Engineer: Which surface does this nanobody cover on VIH-MIH family peptide 1 from Oratosquilla oratoria?

The target sequence is: MIQRSWLAATLLVFVFVSWHETKVEGSIYFRDHFFFCRGRSTYPDLYTNLARVCEDCQNLTRDKSVYLKCRENCFVNEIFLTCMGVLMIPDNVQHQYRKNVSIIQEGRR

The starting binder is: EVQLVESGGGLVQPGGSLRLSCAASGRQRDVRAVGWFRQAPGKGRELVASILLVNGRIYYPDSVEGRFTISRDNAKRMVYLQMNSLRAEDTAVYYCAAARLLSLSNRDFYWGQGTQVTVSS

Folding the sequences together gives this model.
């Protein structure tokens, strides 16, 4: 009977199709992530300094969700703004950080 | 619940130095940051130094960078502001403030009564 070789061939085709779909989906998630915050890879020092605001804010509030929420939308959100206030960051430094957000959003100066 | 008392203000000539002290008492659980503000006549309060108690991170505005230094002594519950190279525009009432934070949406600011700093010839 040839039925066992058909099952093996069918399983191999299924495995390859699933593997390709997974790779394409992961690549789409990766591109969407970088396109949303285009300057992250180009200006990693600016991104790191802004992420430090969110890290300090999470440590200050002891709320495990704050770090992720503060960084959402490339720091363009109310949590990031609130964090700068509660950290007692001076107004001119906050202004500079908002300029830096614009730079990393656009991916260019 | 948190009481703050400033001291060390006074009259000083331009180019002079002063050291302000802020003594904290009362319930200090959840105090996360301390800062110095100043208010000149007819102006709003301006932050001139802050320190995060969790990691010691310090911020200064450009107007005082290099001239003012904030520091703390946790054992004594003291925060200090060393002011050097003082200028007439530094004349203000200086306030110590503490941020007590339970969550991002539940926070309180506590203020001292202020100490006068006058920079004049």
């Amino acid at each position: 009977m040839i039925q066992r070789s058909w099952l093996a061939a069918t399983l191999l085709v299924f495995v390859f199709v699933s593997w390709h779909e997974t790779k394409v989906e992961g690549s789409i998630y990766f591109r969407d992530h970088f396109f949303f915050c285009r300057g992250r890879s180009t200006y990693p020092d600016l991104y790191t300094n802004l992420a430090r605001v969110c890290e300090d804010c999470q440590n200050l509030t002891r709320d495990k969700s704050v770090y992720l929420k503060c960084r959402e939308n490339c720091f363009v959100n109310e949590i990031f703004l609130t964090c700068m206030g509660v950290l007692m960051i001076p107004d001119n430094v906050q202004h500079q950080y908002r300029k830096n957000v614009s730079i990393i959003q656009e991916g260019r100066r | 619940e948190v009481q703050l008392v400033e001291s060390g203000g006074g009259l000083v000539q331009p180019g002079g130095s002063l050291r302000l002290s802020c003594a904290a008492s009362g319930r200090q659980r959840d105090v996360r940051a301390v800062g110095w503000f100043r208010q000149a006549p007819g102006k709003g309060r301006e932050l001139v130094a802050s320190i995060l108690l969790v990691n010691g991170r310090i911020y200064y505005p450009d107007s005082v960078e290099g001239r003012f230094t904030i520091s703390r002594d946790n054992a004594k519950r003291m925060v200090y502001l060393q002011m050097n190279s003082l200028r007439a525009e530094d004349t203000a009432v200086y306030y110590c403030a503490a941020a007590r934070l339970l969550s991002l949406s539940n926070r309180d600011f506590y203020w001292g009564q202020g100490t006068q700093v006058t920079v004049s010839s």

Analyst: It covers a largely hydrophobic patch of helices and loops, including target Leu60 and Val86 through Pro90, with charged Arg52, Asp56 and Arg62 alongside. All structures and binding effects here are computed rather than measured, and may be mistaken.

Engineer: What does Ala33Val do in the binder's CDR1?

Analyst: Predicted affinity rises, and this candidate becomes the reference, the design that further mutations build on and are compared with. Alanine only grazes target Met88, whereas valine packs against Leu60, Leu87 and Met88, probably filling hydrophobic space. Binder Phe37 also gains target Met88, though binder Leu104 loses target Thr82 and Val86.

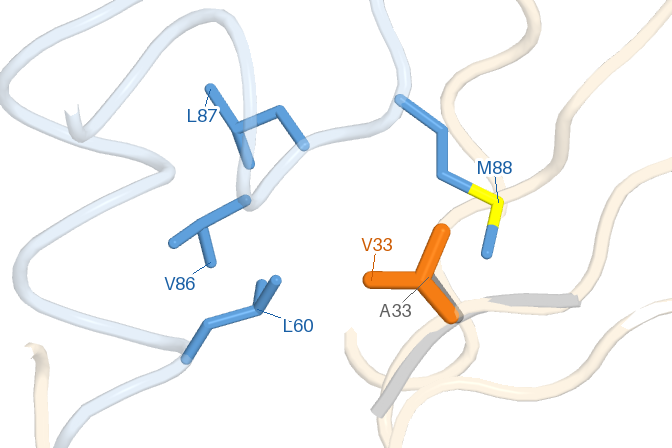
Ala33Val, with the old side chain gray, the new one orange, and target Leu60, Val86, Leu87 and Met88 blue. These views use one predicted model apiece and draw its polar contacts as dashes; some don't hold up in repeat predictions, and the text doesn't count them.

Engineer: And Arg32Lys in CDR1 with Asp108Thr in CDR3?

Analyst: Predicted affinity holds about level, so neither is kept. Lysine retains arginine's packing on target Leu60 and loses that on Arg62, while staying near its positive charge. Binder position 108 makes no lasting contact with either side chain.

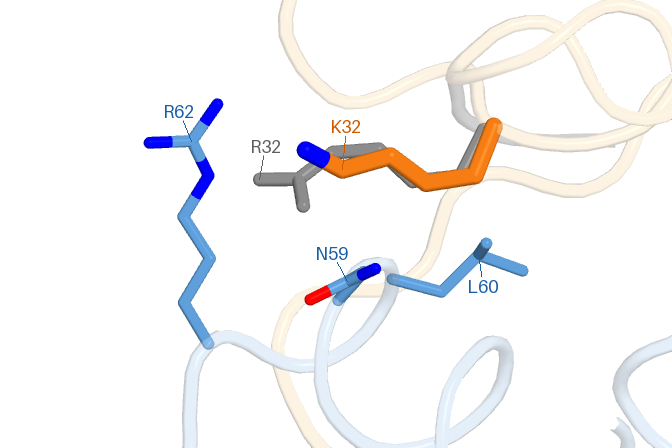
Arg32Lys beside target Asn59, Leu60 and Arg62.

Engineer: What about Arg32Pro?

Analyst: Predicted binding is essentially unchanged, and the reference stays. Proline still touches target Leu60, giving up both the packing and the like-charge encounter with Arg62. Those effects may offset each other.

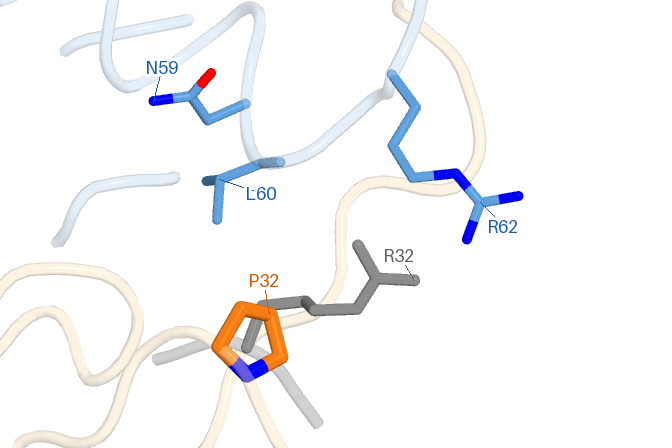
Arg32Pro beside target Asn59, Leu60 and Arg62.

Engineer: How does Arg57Tyr fare in CDR2?

Analyst: It is predicted to weaken binding greatly. Arginine packs against target Arg52 and Asp56 and forms a salt bridge with Asp56. Tyrosine yields no reliable pose, so losing that charge pair is only a likely explanation.

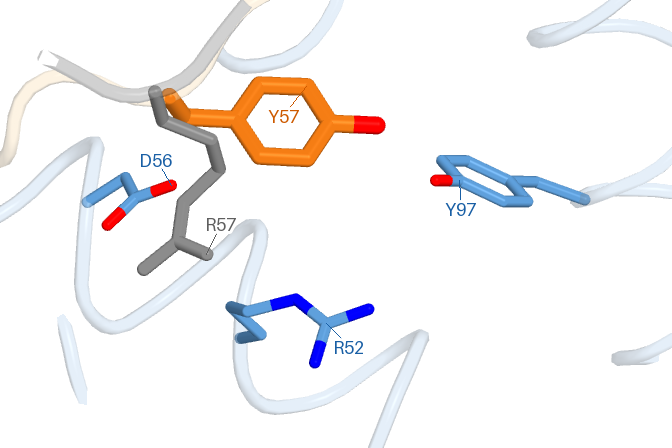
Arg57Tyr overlaid on the reference pose, with target Arg52, Asp56 and Tyr97.

Engineer: What about Tyr59Phe in CDR2 with Leu102Ala in CDR3?

Analyst: Predicted affinity hardly moves, and the pair is set aside. Either ring rests on target Ile89 and Pro90, suggesting that the hydroxyl adds little. Binder position 102 merely brushes target Thr61 before and after.

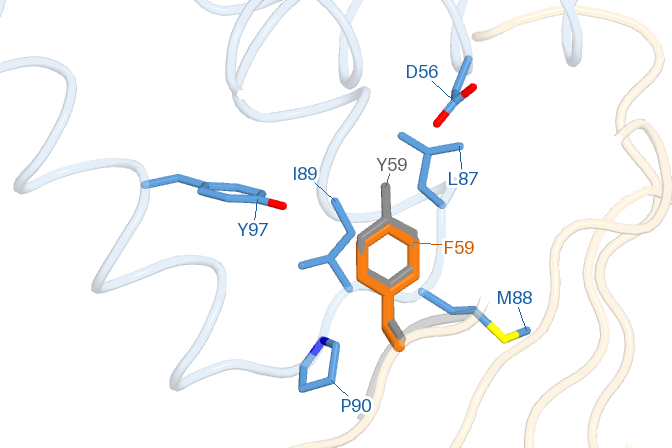
Tyr59Phe with target residues including Ile89, Pro90 and Tyr97.

Engineer: And Arg57Asn?

Analyst: Predicted affinity falls sharply. Asparagine hydrogen-bonds to target Asp56, but the salt bridge and the packing on Arg52 and Asp56 disappear. A short, neutral partner apparently cannot replace arginine's reach and charge.

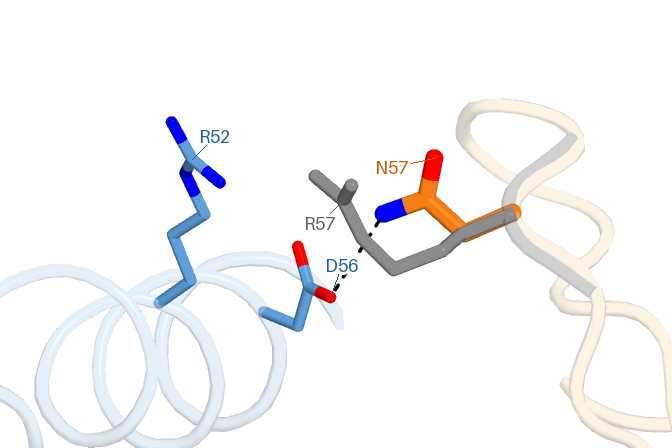
Arg57Asn facing target Arg52 and Asp56.

Engineer: What happens with Ser50Gly in CDR2?

Analyst: This mutation is predicted to weaken binding severely. Serine sits against target Met88 and hydrogen-bonds to its backbone. The candidate cannot be placed with confidence, but glycine's lack of a side chain to make those contacts is a plausible cause.

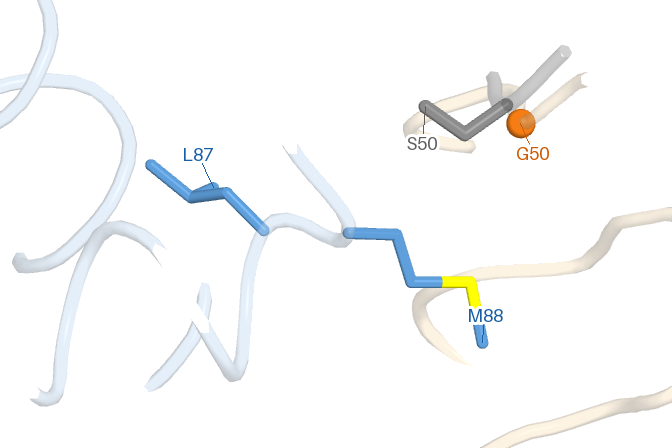
Ser50Gly next to target Leu87 and Met88.

Engineer: And Gly35Glu in CDR1?

Analyst: Predicted affinity falls steeply. Glycine lies just within reach of target Met88, and no dependable pose emerges with glutamate. A larger, charged side chain probably fits poorly beside this hydrophobic spot.

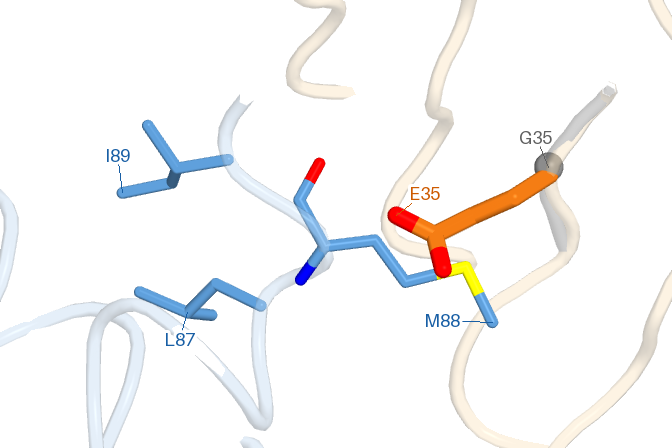
Gly35Glu overlaid on the reference pose, with target Leu87, Met88 and Ile89.

Engineer: What does Asn55Asp do in CDR2?

Analyst: It is predicted to weaken binding by a wide margin. Asparagine hydrogen-bonds to target Asp56. The new arrangement is uncertain, but aspartate would replace a hydrogen-bond donor with a negative charge facing another, which likely repels.

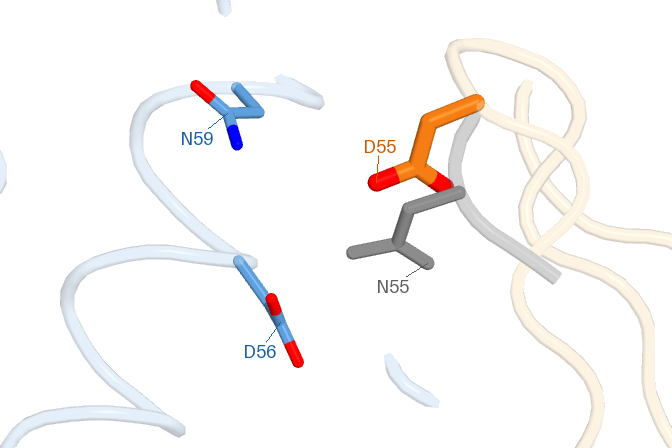
Asn55Asp near target Asp56 and Asn59.

Engineer: How about Val54Ile in CDR2 with Leu104Arg in CDR3?

Analyst: Predicted affinity falls a long way. In the reference, Val54 skims target Asn59 and Leu60, while Leu104 packs against target Thr61, Ile79 and Cys83. Burying a charge there could be costly, but with two mutations and no trustworthy pose, neither can be singled out.

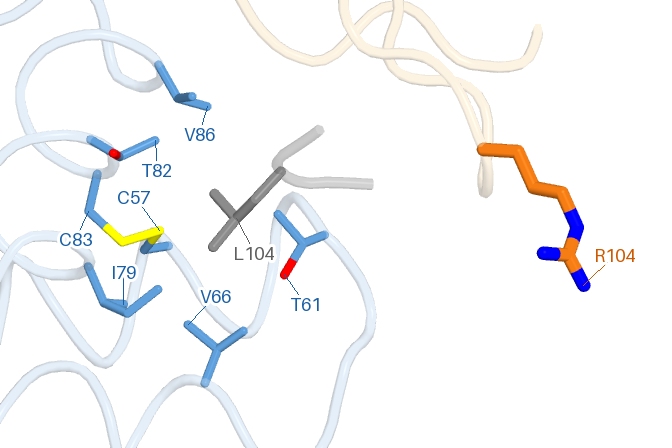
Leu104Arg overlaid on the reference pose, with target residues including Thr61, Ile79 and Cys83.

Engineer: And Leu101Ile in CDR3?

Analyst: It is predicted to strengthen binding and joins Ala33Val in the reference. Isoleucine keeps leucine's contacts with target Leu60 and Val86 and adds Thr61, so branching nearer the backbone may suit this surface. Binder Asp30 also gains a salt bridge with target Arg62.

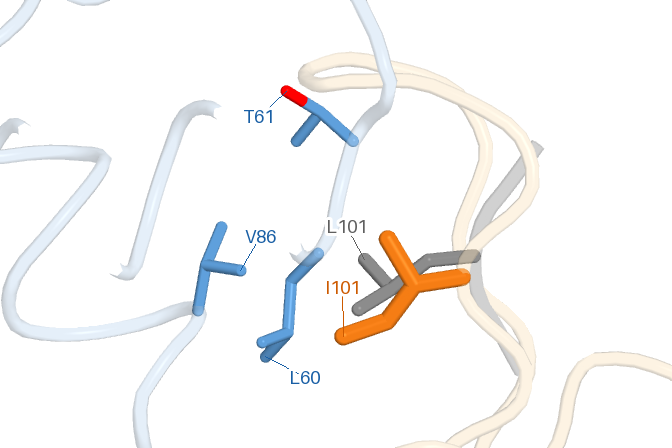
Leu101Ile against target Leu60, Thr61 and Val86.

Engineer: What does Arg57Gln do?

Analyst: Predicted affinity falls, so arginine stays. Glutamine scarcely reaches target Arg52 and Asp56 and forms no salt bridge, again suggesting that length and charge matter here.

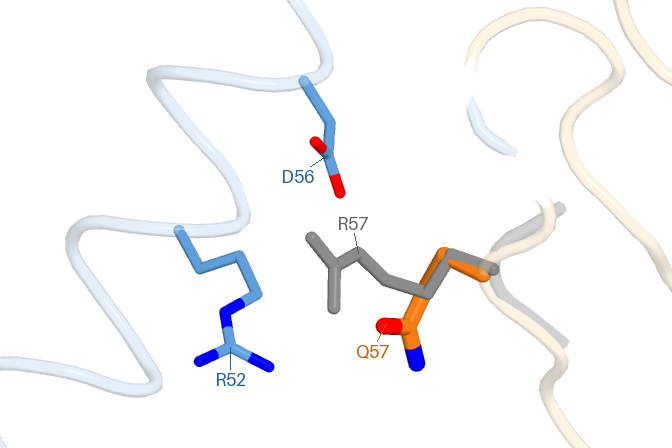
Arg57Gln facing target Arg52 and Asp56.

Engineer: What about Asp30Arg with Arg32Gly, both in CDR1?

Analyst: Together they are predicted to strengthen binding, and both enter the reference. Binder Arg30 takes over Arg32's hydrogen bond to the target Leu60 backbone and its packing on Arg62, while Gly32 only grazes Leu60. Elsewhere, binder Arg107 gains a hydrogen bond to the target Gly85 backbone.

The Asp30 salt bridge is lost and an arginine still sits near target Arg62, so the contacts don't fully explain the gain. Neither mutation can take the credit alone.

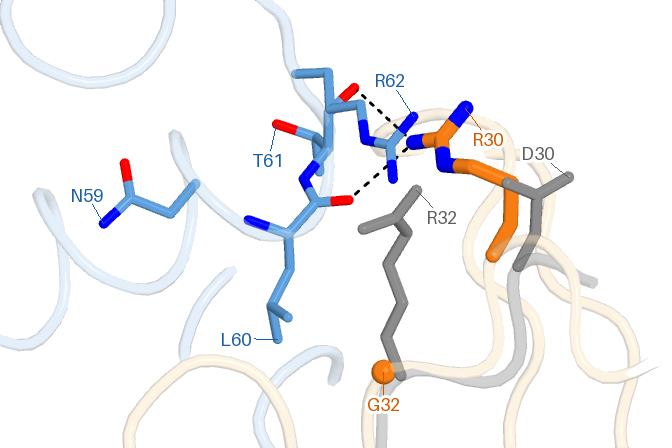
Asp30Arg and Arg32Gly beside target Asn59, Leu60, Thr61 and Arg62.

Engineer: And Arg57Lys with Leu104Asn?

Analyst: Predicted affinity falls heavily, and no convincing pose is found. Lysine keeps the charge but may not reproduce arginine's bridge to target Asp56. Asparagine puts a polar group where leucine meets target Thr61, Ile79 and Thr82. Either or both could be responsible.

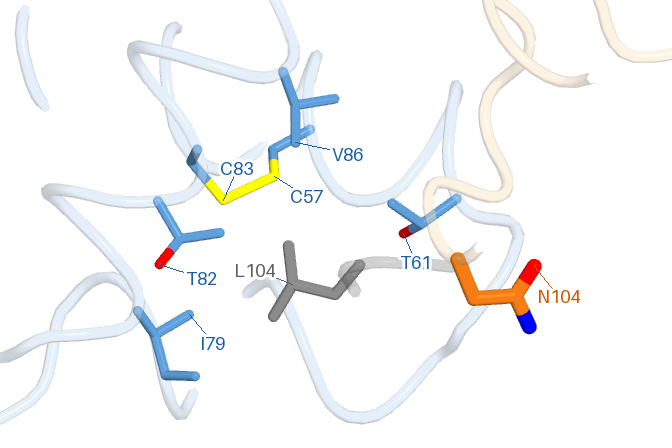
Leu104Asn overlaid on the reference pose, with target residues including Thr61, Ile79 and Thr82.

Engineer: How do Ile101Pro and Leu104Met fare together?

Analyst: The pair is predicted to weaken binding and is dropped. Isoleucine's packing on target Leu60, Thr61 and Val86 shrinks to proline's faint touch on Leu60. Methionine keeps target Thr61 and Thr82 but trades Ile79 for Cys57. Binder Arg30 and Arg107 also lose their hydrogen bonds to the target backbone. Proline may distort the loop, though its effect isn't isolated.

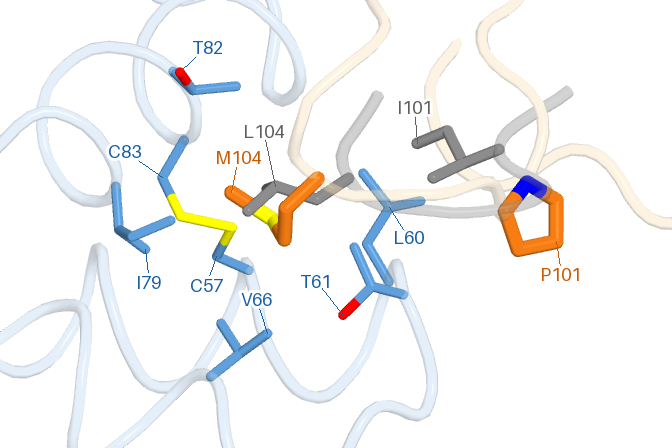
Ile101Pro and Leu104Met with target residues including Cys57, Leu60, Thr61, Ile79 and Thr82.

Engineer: And Arg30Tyr?

Analyst: Predicted affinity is about the same, so the reference stands. Tyrosine keeps the packing on target Arg62 without the like charge, but loses the hydrogen bond to Leu60. The backbones of binder Ile101 and Leu102 gain hydrogen bonds to target Arg62, which may compensate.

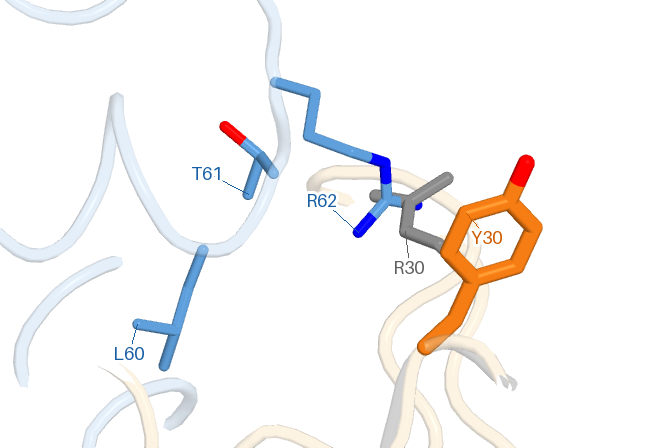
Arg30Tyr beside target Leu60, Thr61 and Arg62.

Engineer: What happens with Ser50Leu in CDR2?

Analyst: It is predicted to weaken binding greatly, so serine stays. Serine nestles against target Met88 and hydrogen-bonds to its backbone, while the leucine candidate has no reliable placement. Like glycine, leucine lacks the hydroxyl for that bond, which may explain both losses, and its bulk could also crowd the site.

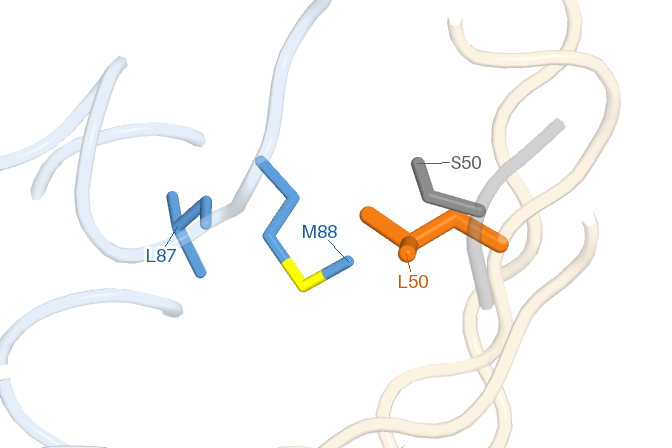
Ser50Leu next to target Leu87 and Met88.

Engineer: Which design comes out best overall?

Analyst: The one carrying Asp30Arg, Arg32Gly, Ala33Val and Leu101Ile. Its predicted affinity is far above the starting binder's, and its interface is modelled with confidence.

Its sequence is: EVQLVESGGGLVQPGGSLRLSCAASGRQRRVGVVGWFRQAPGKGRELVASILLVNGRIYYPDSVEGRFTISRDNAKRMVYLQMNSLRAEDTAVYYCAAARILSLSNRDFYWGQGTQVTVSS

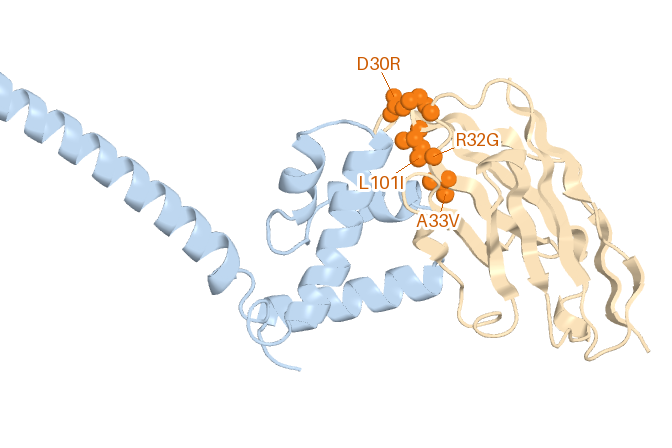
The final complex, with the target pale blue, the binder pale orange, and side chains that differ from the start as orange spheres.

Engineer: So what does this target want from a binder?

Analyst: The predictions favor well-fitted hydrophobic side chains over the central patch: binder Val33 on target Leu87 and Met88, Ile101 on target Leu60, Thr61 and Val86, and probably leucine at 104, which is only varied in pairs. At binder position 59, either tyrosine or phenylalanine covers target Ile89 and Pro90.

They also favor specific polar partners in CDR2: Arg57 and Asn55 for target Asp56, and the small hydroxyl-bearing Ser50 for the target Met88 backbone. Binder positions 30 and 32 are more tolerant, with arginine and glycine favored as a pair.

They argue against replacing binder Arg57, introducing acidic side chains at 35 or 55, and stripping or enlarging the side chain at 50. Less certainly, they disfavor proline at 101 and polar or charged residues at 104.